# Side-chain replacements in a minibinder against a Marinomonas reductase

The target is CDP-6-deoxy-L-threo-D-glycero-4-hexulose-3-dehydrase reductase from Marinomonas.

Target sequence: MNMNNKRISLQQGTSEKHFPATEESILEVLIAHSVPIKHACQNGTCGICLTPLITGEIDYGSRQPRGLSDKEQAAGYFLPCIAKCKTDIRIGPPKVKVHR

Starting binder sequence: SNFNEEYLEDMYEIFMSMRGSAEDQAERAVRRRESIREFEEILREMYDDMVRLARQYVGEREARRYVREFRRHIEDVLRWVRRRMQ

A model of the two together, with the target as the first chain:
Amino acid sequence: MNMNNKRISLQQGTSEKHFPATEESILEVLIAHSVPIKHACQNGTCGICLTPLITGEIDYGSRQPRGLSDKEQAAGYFLPCIAKCKTDIRIGPPKVKVHR
Amino acid sequence: SNFNEEYLEDMYEIFMSMRGSAEDQAERAVRRRESIREFEEILREMYDDMVRLARQYVGEREARRYVREFRRHIEDVLRWVRRRMQ
């Protein structure tokens, strides 16, 4: 059950999907709704879950986004695996990679 | 799964991303004049993460190879930082 009143809006080309934020990370919400998203470490270290944050604010709490460079942060990216919503947010599609 | 057709859980990709993260932290440490001790703690955390991820995604022999190569990389990164911070 969603005990959080914030919304995650995912922009996918010409469409947009909406998910309720929860007490889990943004990554967990996206996975629970079958959104394809790269991930591995789930502690902010590897940077694989890199996702565009278009509007709104997120909170990493006590976690450190070590896999997020200053350039990536300045370009508007964040790490969903350790992030929660501070406000309603709008995000772009996470990067997805085809295995070789 | 149809939703995960472009799946990414490849140990090589994890390894390369972790190398990049260590380099990013090194550049930040130099730019922000962080202490050497704090930077070494960051590298230690990243090493522990590499061990955990390697064991999760590949077999023991292959994991030891990834961990060895990552250790070499962070040692080089640490030397690079020490030179710049004198």
């Amino acid at each position: 059950m969603n005990m959080n009143n914030k919304r995650i809006s995912l922009q996918q080309g010409t469409s947009e999907k909406h998910f309720p934020a929860t007490e889990e990370s943004i990554l967990e919400v996206l996975i629970a709704h079958s959104v394809p998203i790269k991930h591995a470490c789930q502690n902010g270290t590897c940077g694989i879950c890199l996702t565009p944050l278009i509007t709104g604010e997120i909170d990493y709490g006590s976690r450190q986004p070590r896999g997020l460079s200053d350039k990536e942060q300045a370009a508007g990216y964040f790490l969903p695996c350790i992030a929660k919503c501070k406000t309603d947010i709008r995000i772009g599609p996470p990067k997805v990679k085809v295995h070789r | 799964s149809n939703f995960n057709e472009e799946y990414l859980e490849d140990m090589y990709e994890i390894f390369m991303s972790m190398r990049g993260s260590a380099e990013d932290q090194a550049e930040r440490a130099v730019r922000r004049r962080e202490s050497i001790r704090e930077f070494e703690e960051i590298l230690r955390e990243m090493y522990d993460d590499m061990v955990r991820l390697a064991r999760q995604y590949v077999g023991e022999r292959e994991a030891r190879r990834y961990v060895r190569e990552f250790r070499r990389h962070i040692e080089d990164v640490l030397r690079w930082v020490r030179r710049r911070m004198q």

Every structure and every judgement of binding presented here comes from computation rather than experimental measurement.

## The edge near target C41 and positions outside the interface

After the binder replacements L8->Q/R52->A/L53->W, the interface is predicted to be less stable. On helix 2, L53 lies against target A40 and C41, whereas W53 reaches only C41. A52 gives up a glancing contact with target C41 and N43, and position 8 has no lasting contact in either form. The binder shifts and loses hydrogen bonds to target N43 and C46. Tryptophan may be too bulky here, but its effect is not isolated. The starting sequence remains the working design.

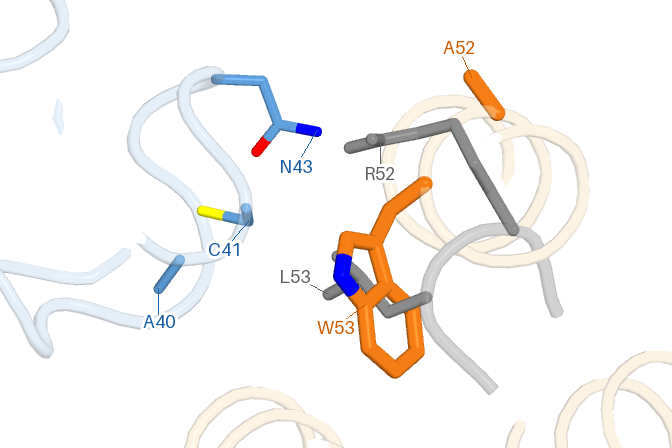
Binder L53->W and R52->A beside target A40, C41 and N43, with old side chains in gray, new ones in orange and target residues in blue. These views use one predicted model apiece and draw its polar contacts as dashes; a bond that most other predictions lack is treated as absent in the text.

The modelled grip of the E69->A variant neither tightens nor loosens appreciably, and the replacement is not kept. This helix 3 position makes no sustained contact with the target as either glutamate or alanine, which is consistent with its tolerating the change.

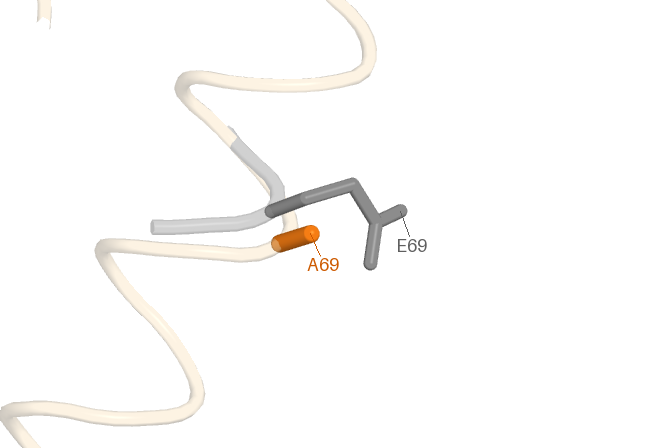
Binder E69->A, with no target residue near enough to be drawn.

The binder is next altered by L8->F, and its predicted grip is greatly loosened. Neither side chain at this helix 1 position engages the target, so direct contacts do not explain the result. The binder does move, perhaps because the aromatic ring disturbs the packing of its own helices. L8 stays.

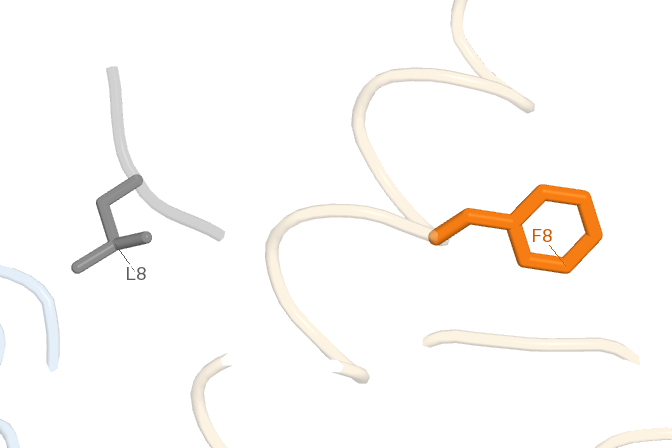
Binder L8->F, with the old binder superposed on the new pose and no target residue within drawing range.

## Helix 1 along the target's R66 loop

When the D24->N variant is set against the working design, its computed binding is superior. Binder D24 rests against target S69, but its negative charge lies close to that of target E72. Asparagine has nearly the same shape and keeps the S69 contact without the charge, so relief of repulsion is the likely benefit. N24 enters the working design.

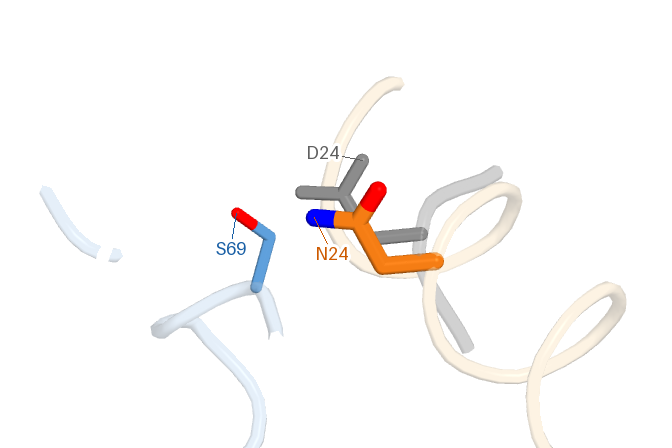
Binder D24->N beside target S69.

The interface after Q25->N is predicted to be more stable. In the working design, binder Q25 leans on target R66, while N25, one methylene shorter, forms a hydrogen bond to the R66 backbone. Glutamine makes such a bond in the starting model too, so the shorter amide may simply hold it more reliably. N25 is carried forward.

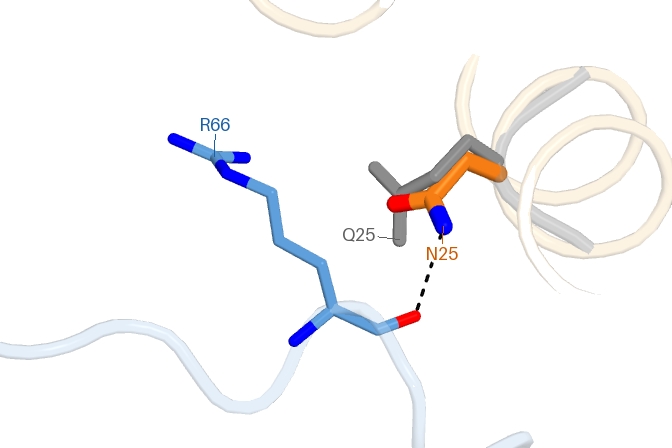
Binder Q25->N beside target R66.

## The target's K38 to I48 loop and its flanks

The predicted grip of the E6->H/E13->W/L53->W variant loosens sharply. Binder E6 and E13 form salt bridges with target K97 and K38 respectively, and both vanish, as does the bridge from binder D10 to K97. W13 instead lies against target K38, K97 and H99, and W53 adds a hydrogen bond to the target A40 backbone. These new contacts apparently cannot make up for the charge pairs, and the variant is discarded.

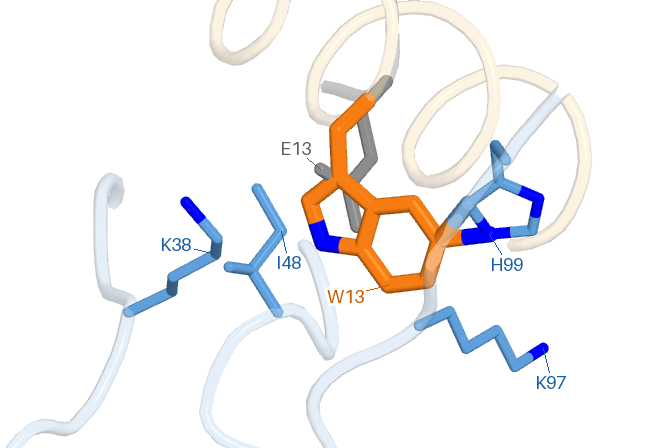
Binder E13->W among target K38, I48, K97 and H99.

Altering the binder by M18->Q greatly weakens its expected hold. M18, on helix 1, covers target T45 and C46, but with glutamine the binder cannot be placed on the target with confidence. Because the two side chains are similar in length, the likely problem is a polar amide in a site that prefers a nonpolar surface. Methionine is retained.

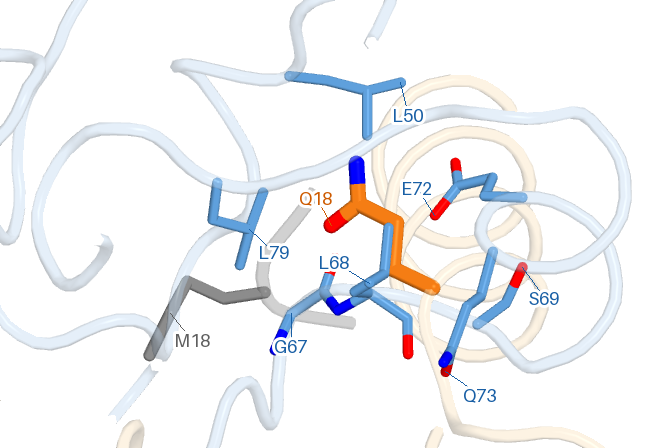
Binder M18->Q, superposed on the earlier design's pose, with target residues including L50, G67, L68, S69 and E72.

Compared with the working design, the D49->A variant is inferior in predicted binding. From helix 2, D49 forms hydrogen bonds with target N43 and T45. Alanine still touches T45 but has no side-chain oxygen, which suggests that these polar target residues need a hydrogen-bonding partner. The replacement is dropped.

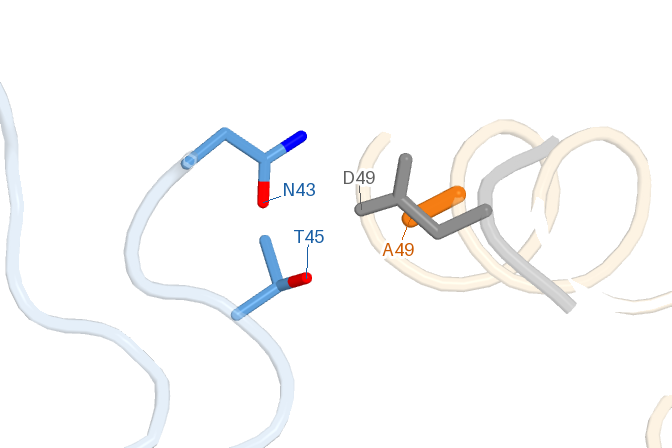
Binder D49->A beside target N43 and T45.

With E6->F/R31->N/R52->V, the modelled interface is about as stable as before. The binder loses salt bridges from E6 to target K97 and from R31 to target D70, along with the hydrogen bond from R52 to the target C41 backbone. None of the new side chains finds a lasting partner, although binder M46 gains contact with target R66. The contacts do not readily explain this tolerance; the lost bonds may be exposed to water and worth little. The working design is unchanged.

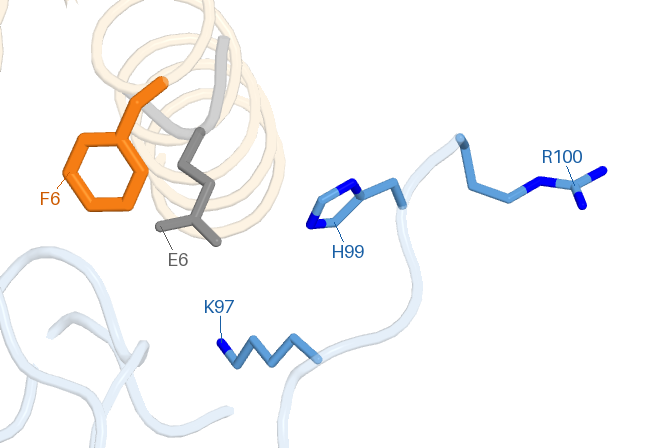
Binder E6->F near target K97, H99 and R100.

The computed grip of the I14->D/S17->H/G20->N variant slackens greatly. On helix 1, I14 sits against target A40 and I48, whereas D14 leaves A40 and pairs with target K38. H17 keeps the serine's contacts and adds target G47, while position 20 stays out of contact. The binder shifts, and its E13 loses target K38 and I48. Placing a charge on a nonpolar patch is a plausible cause, though not an isolated one, and none of the three is kept.

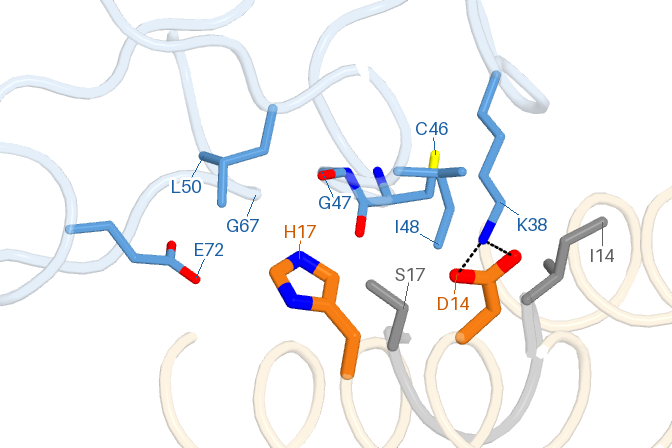
Binder S17->H and I14->D with target residues including K38, C46, G47 and I48.

## The surface spanning target T45, R66 and D70

The binder is altered by I42->V, which leaves its predicted grip much as it was. Both branched side chains reach from helix 2 to target R66, so the extra carbon of isoleucine seems dispensable. The working design keeps I42 at this step.

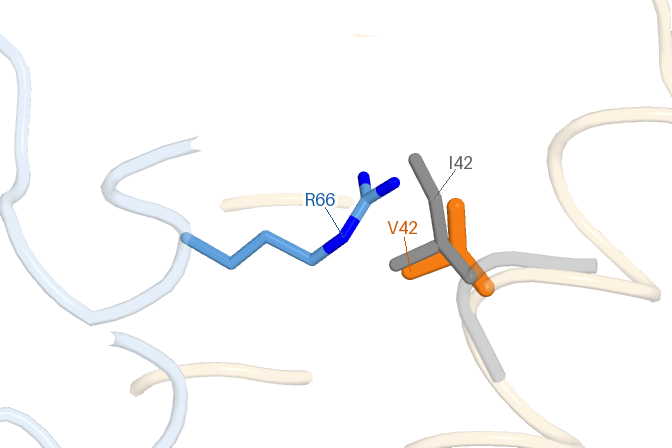
Binder I42->V beside target R66.

Set against the working design, the S17->K/M18->L/A22->T variant shows superior predicted binding. L18 preserves the contact with target T45 and C46, and position 22 makes no persistent contact. K17 still lies along target I48, but loses the serine's hydrogen bond to the C46 backbone and brings a positive charge near target K95. Elsewhere, binder M46 gains target R66 and binder N24 leaves target S69. These contacts offer no clear explanation, although the less flexible leucine may seat better. All three replacements are adopted.

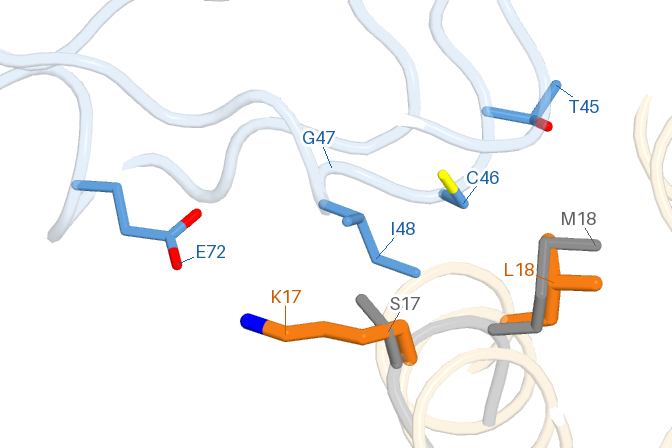
Binder S17->K and M18->L with target T45, C46, G47, I48 and E72.

After E9->N/E13->L/R28->Y, the interface is expected to be far less stable. These helix 1 replacements remove salt bridges to target R100, K38 and D70 respectively, as well as the hydrogen bond from R28 to the target L68 backbone. Y28 settles against target Q64 and R66, and the binder moves, drawing its I14 off target A40 and its L18 off target T45. The charge pairs may jointly hold the helix in register. The variant is rejected.

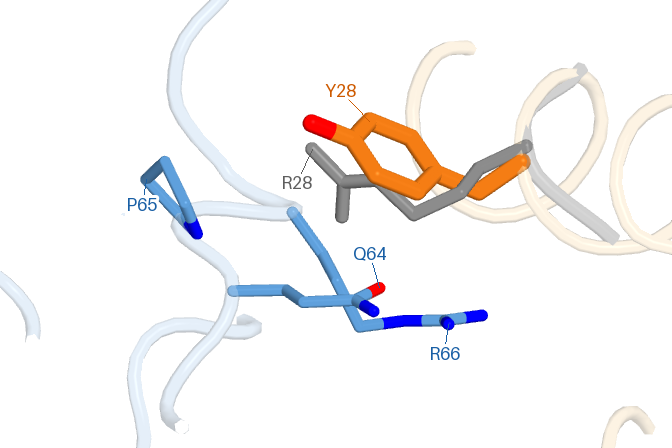
Binder R28->Y near target Q64, P65 and R66, with the old binder superposed on the new pose.

The modelled grip of the E9->W/K17->F/L18->M variant loosens markedly. W9 trades the salt bridge with target R100 for contact with target K38 and I48, F17 covers target G47 and I48, and M18 meets the same residues as leucine. Binder E13 loses I48, and binder D10 loses target K97. Since methionine serves in earlier designs, crowding by two aromatic rings is a reasonable suspicion, though the reversion may also contribute. None is retained.

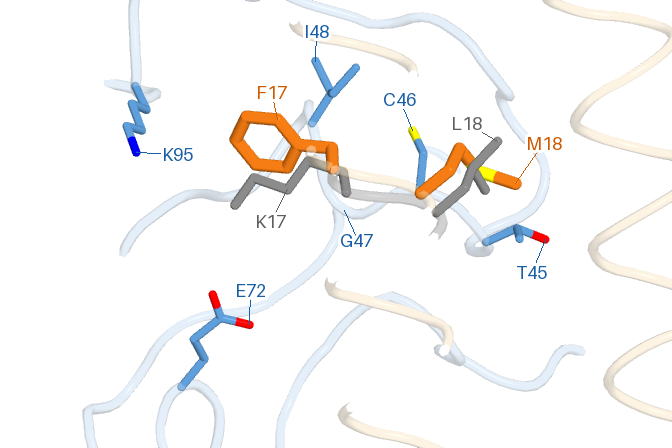
Binder K17->F and L18->M with target residues including T45, C46, G47, I48 and K95.

## Helix 2 opposite target N43 and T45

Changing the binder by E45->D/D49->A greatly loosens its predicted hold. Binder E45 forms a salt bridge with target R66, whereas the shorter D45 turns to target N43 and T45, the partners that A49 abandons. The binder is displaced, and its E13 loses target K38 and I48. The penalty exceeds that of D49->A alone in an earlier design, suggesting that the reach of E45 matters too. The working design stands.

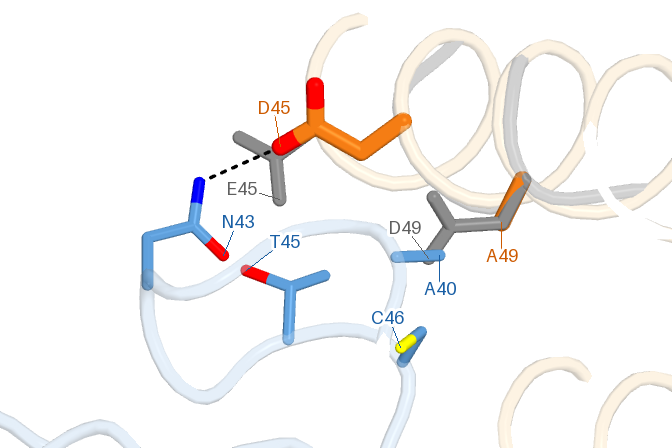
Binder D49->A and E45->D near target A40, N43, T45 and C46, with the old binder superposed on the new pose.

The E9->F/D49->E/L53->A variant is far inferior to the working design in computed binding. F9 only grazes target R100, with which glutamate forms a salt bridge. The longer E49 keeps the hydrogen bond to target N43 but not that to T45, and A53 no longer reaches target A40 or C41. Any of these losses could contribute, and the variant is set aside.

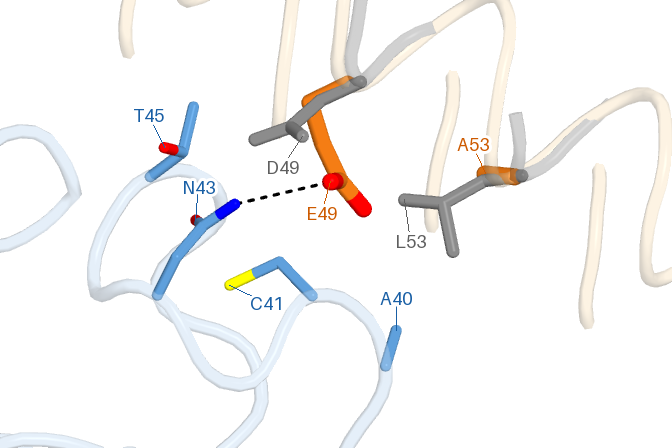
Binder D49->E and L53->A with target A40, C41, N43 and T45.

Following I42->V/D49->S, the interface is predicted to be more stable. V42 maintains the contact with target R66, and S49 keeps hydrogen bonds to target N43 and T45 without pressing against T45. Because I42->V alone makes little difference in an earlier design, serine is the likelier source of the gain. A small neutral hydroxyl may supply these bonds without the cost of stripping water from a carboxylate. Both replacements join the working design.

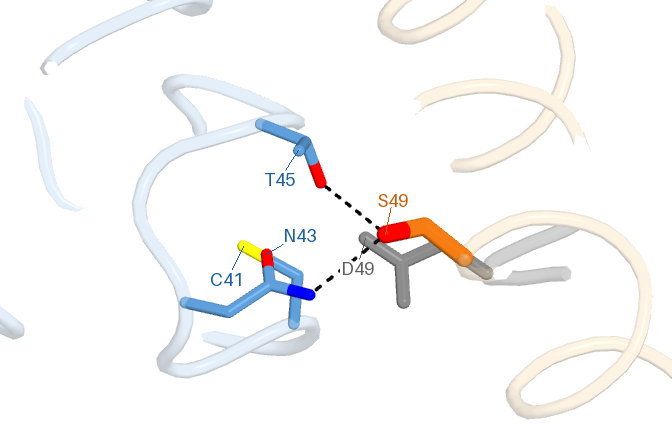
Binder D49->S beside target C41, N43 and T45.

## Side chains facing target D70, R66 and C46

The expected grip of the R28->Y/V42->S variant loosens severely. Tyrosine again exchanges the arginine's bonds to target L68 and D70 for contacts with target Q64 and R66, while the small, polar S42 only brushes target T45 and R66. The binder shifts and loses salt bridges to target K38 and K97. Both variants containing Y28 are displaced, which suggests that R28 is an anchor, although it is never replaced alone. Neither replacement is kept.

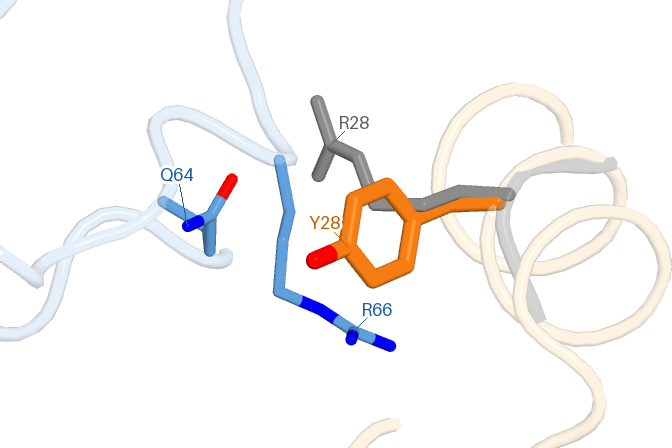
Binder R28->Y near target Q64 and R66, with the old binder superposed on the new pose.

The binder is altered by L18->F, and its predicted grip is loosened. Phenylalanine meets target T45 and C46 just as leucine does, so the partners alone do not explain the difference. Together with the glutamine result, this suggests a site suited to a medium-sized nonpolar chain, where a rigid ring fits less well. L18 is retained.

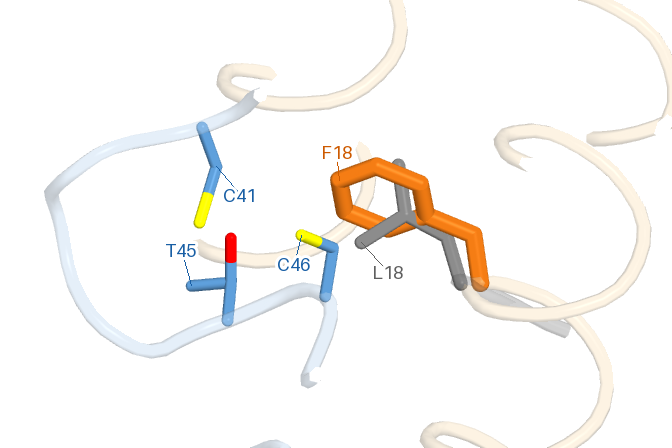
Binder L18->F beside target C41, T45 and C46.

## The interface as a whole

The best design overall carries S17->K/M18->L/A22->T/D24->N/Q25->N/I42->V/D49->S. It is predicted to bind far better than the starting design, and its interface is modelled with confidence.

Final binder sequence: SNFNEEYLEDMYEIFMKLRGSTENNAERAVRRRESIREFEEVLREMYDSMVRLARQYVGEREARRYVREFRRHIEDVLRWVRRRMQ

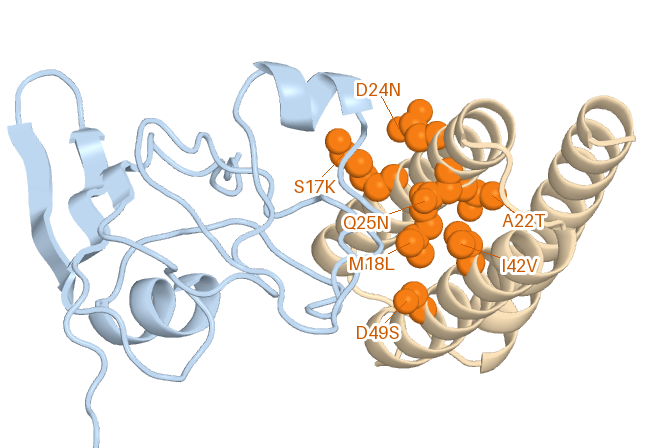
The whole final complex, with the target in pale blue, the binder in pale orange and side chains that differ from the start as orange spheres.

The predictions favor a nonpolar center of moderate bulk, with binder I14 on target A40, L18 on target T45 and C46, and L53 on target A40 and C41. Beside it they favor short, neutral polar side chains: binder S49 bonding to target N43 and T45, binder N25 bonding to the target R66 backbone, and an uncharged residue at binder position 24, near target E72. Target R66 is further held by binder E45, M46 and a valine or isoleucine at position 42.

At the margins, the favored designs complement the target's charges. Binder R28 pairs with target D70, supported by binder R31 and R32, while binder E13 and D10 meet target K38 and K97. Binder E6, R31 and R52 appear more dispensable.

Single replacements argue against glutamine or phenylalanine at binder position 18, alanine at 49 and phenylalanine at 8, even though position 8 lies outside the interface. With less certainty, the combined variants argue against a charge at 14, a shortened acid at 45, and large aromatic rings in place of the charged residues at 9, 13 and 28.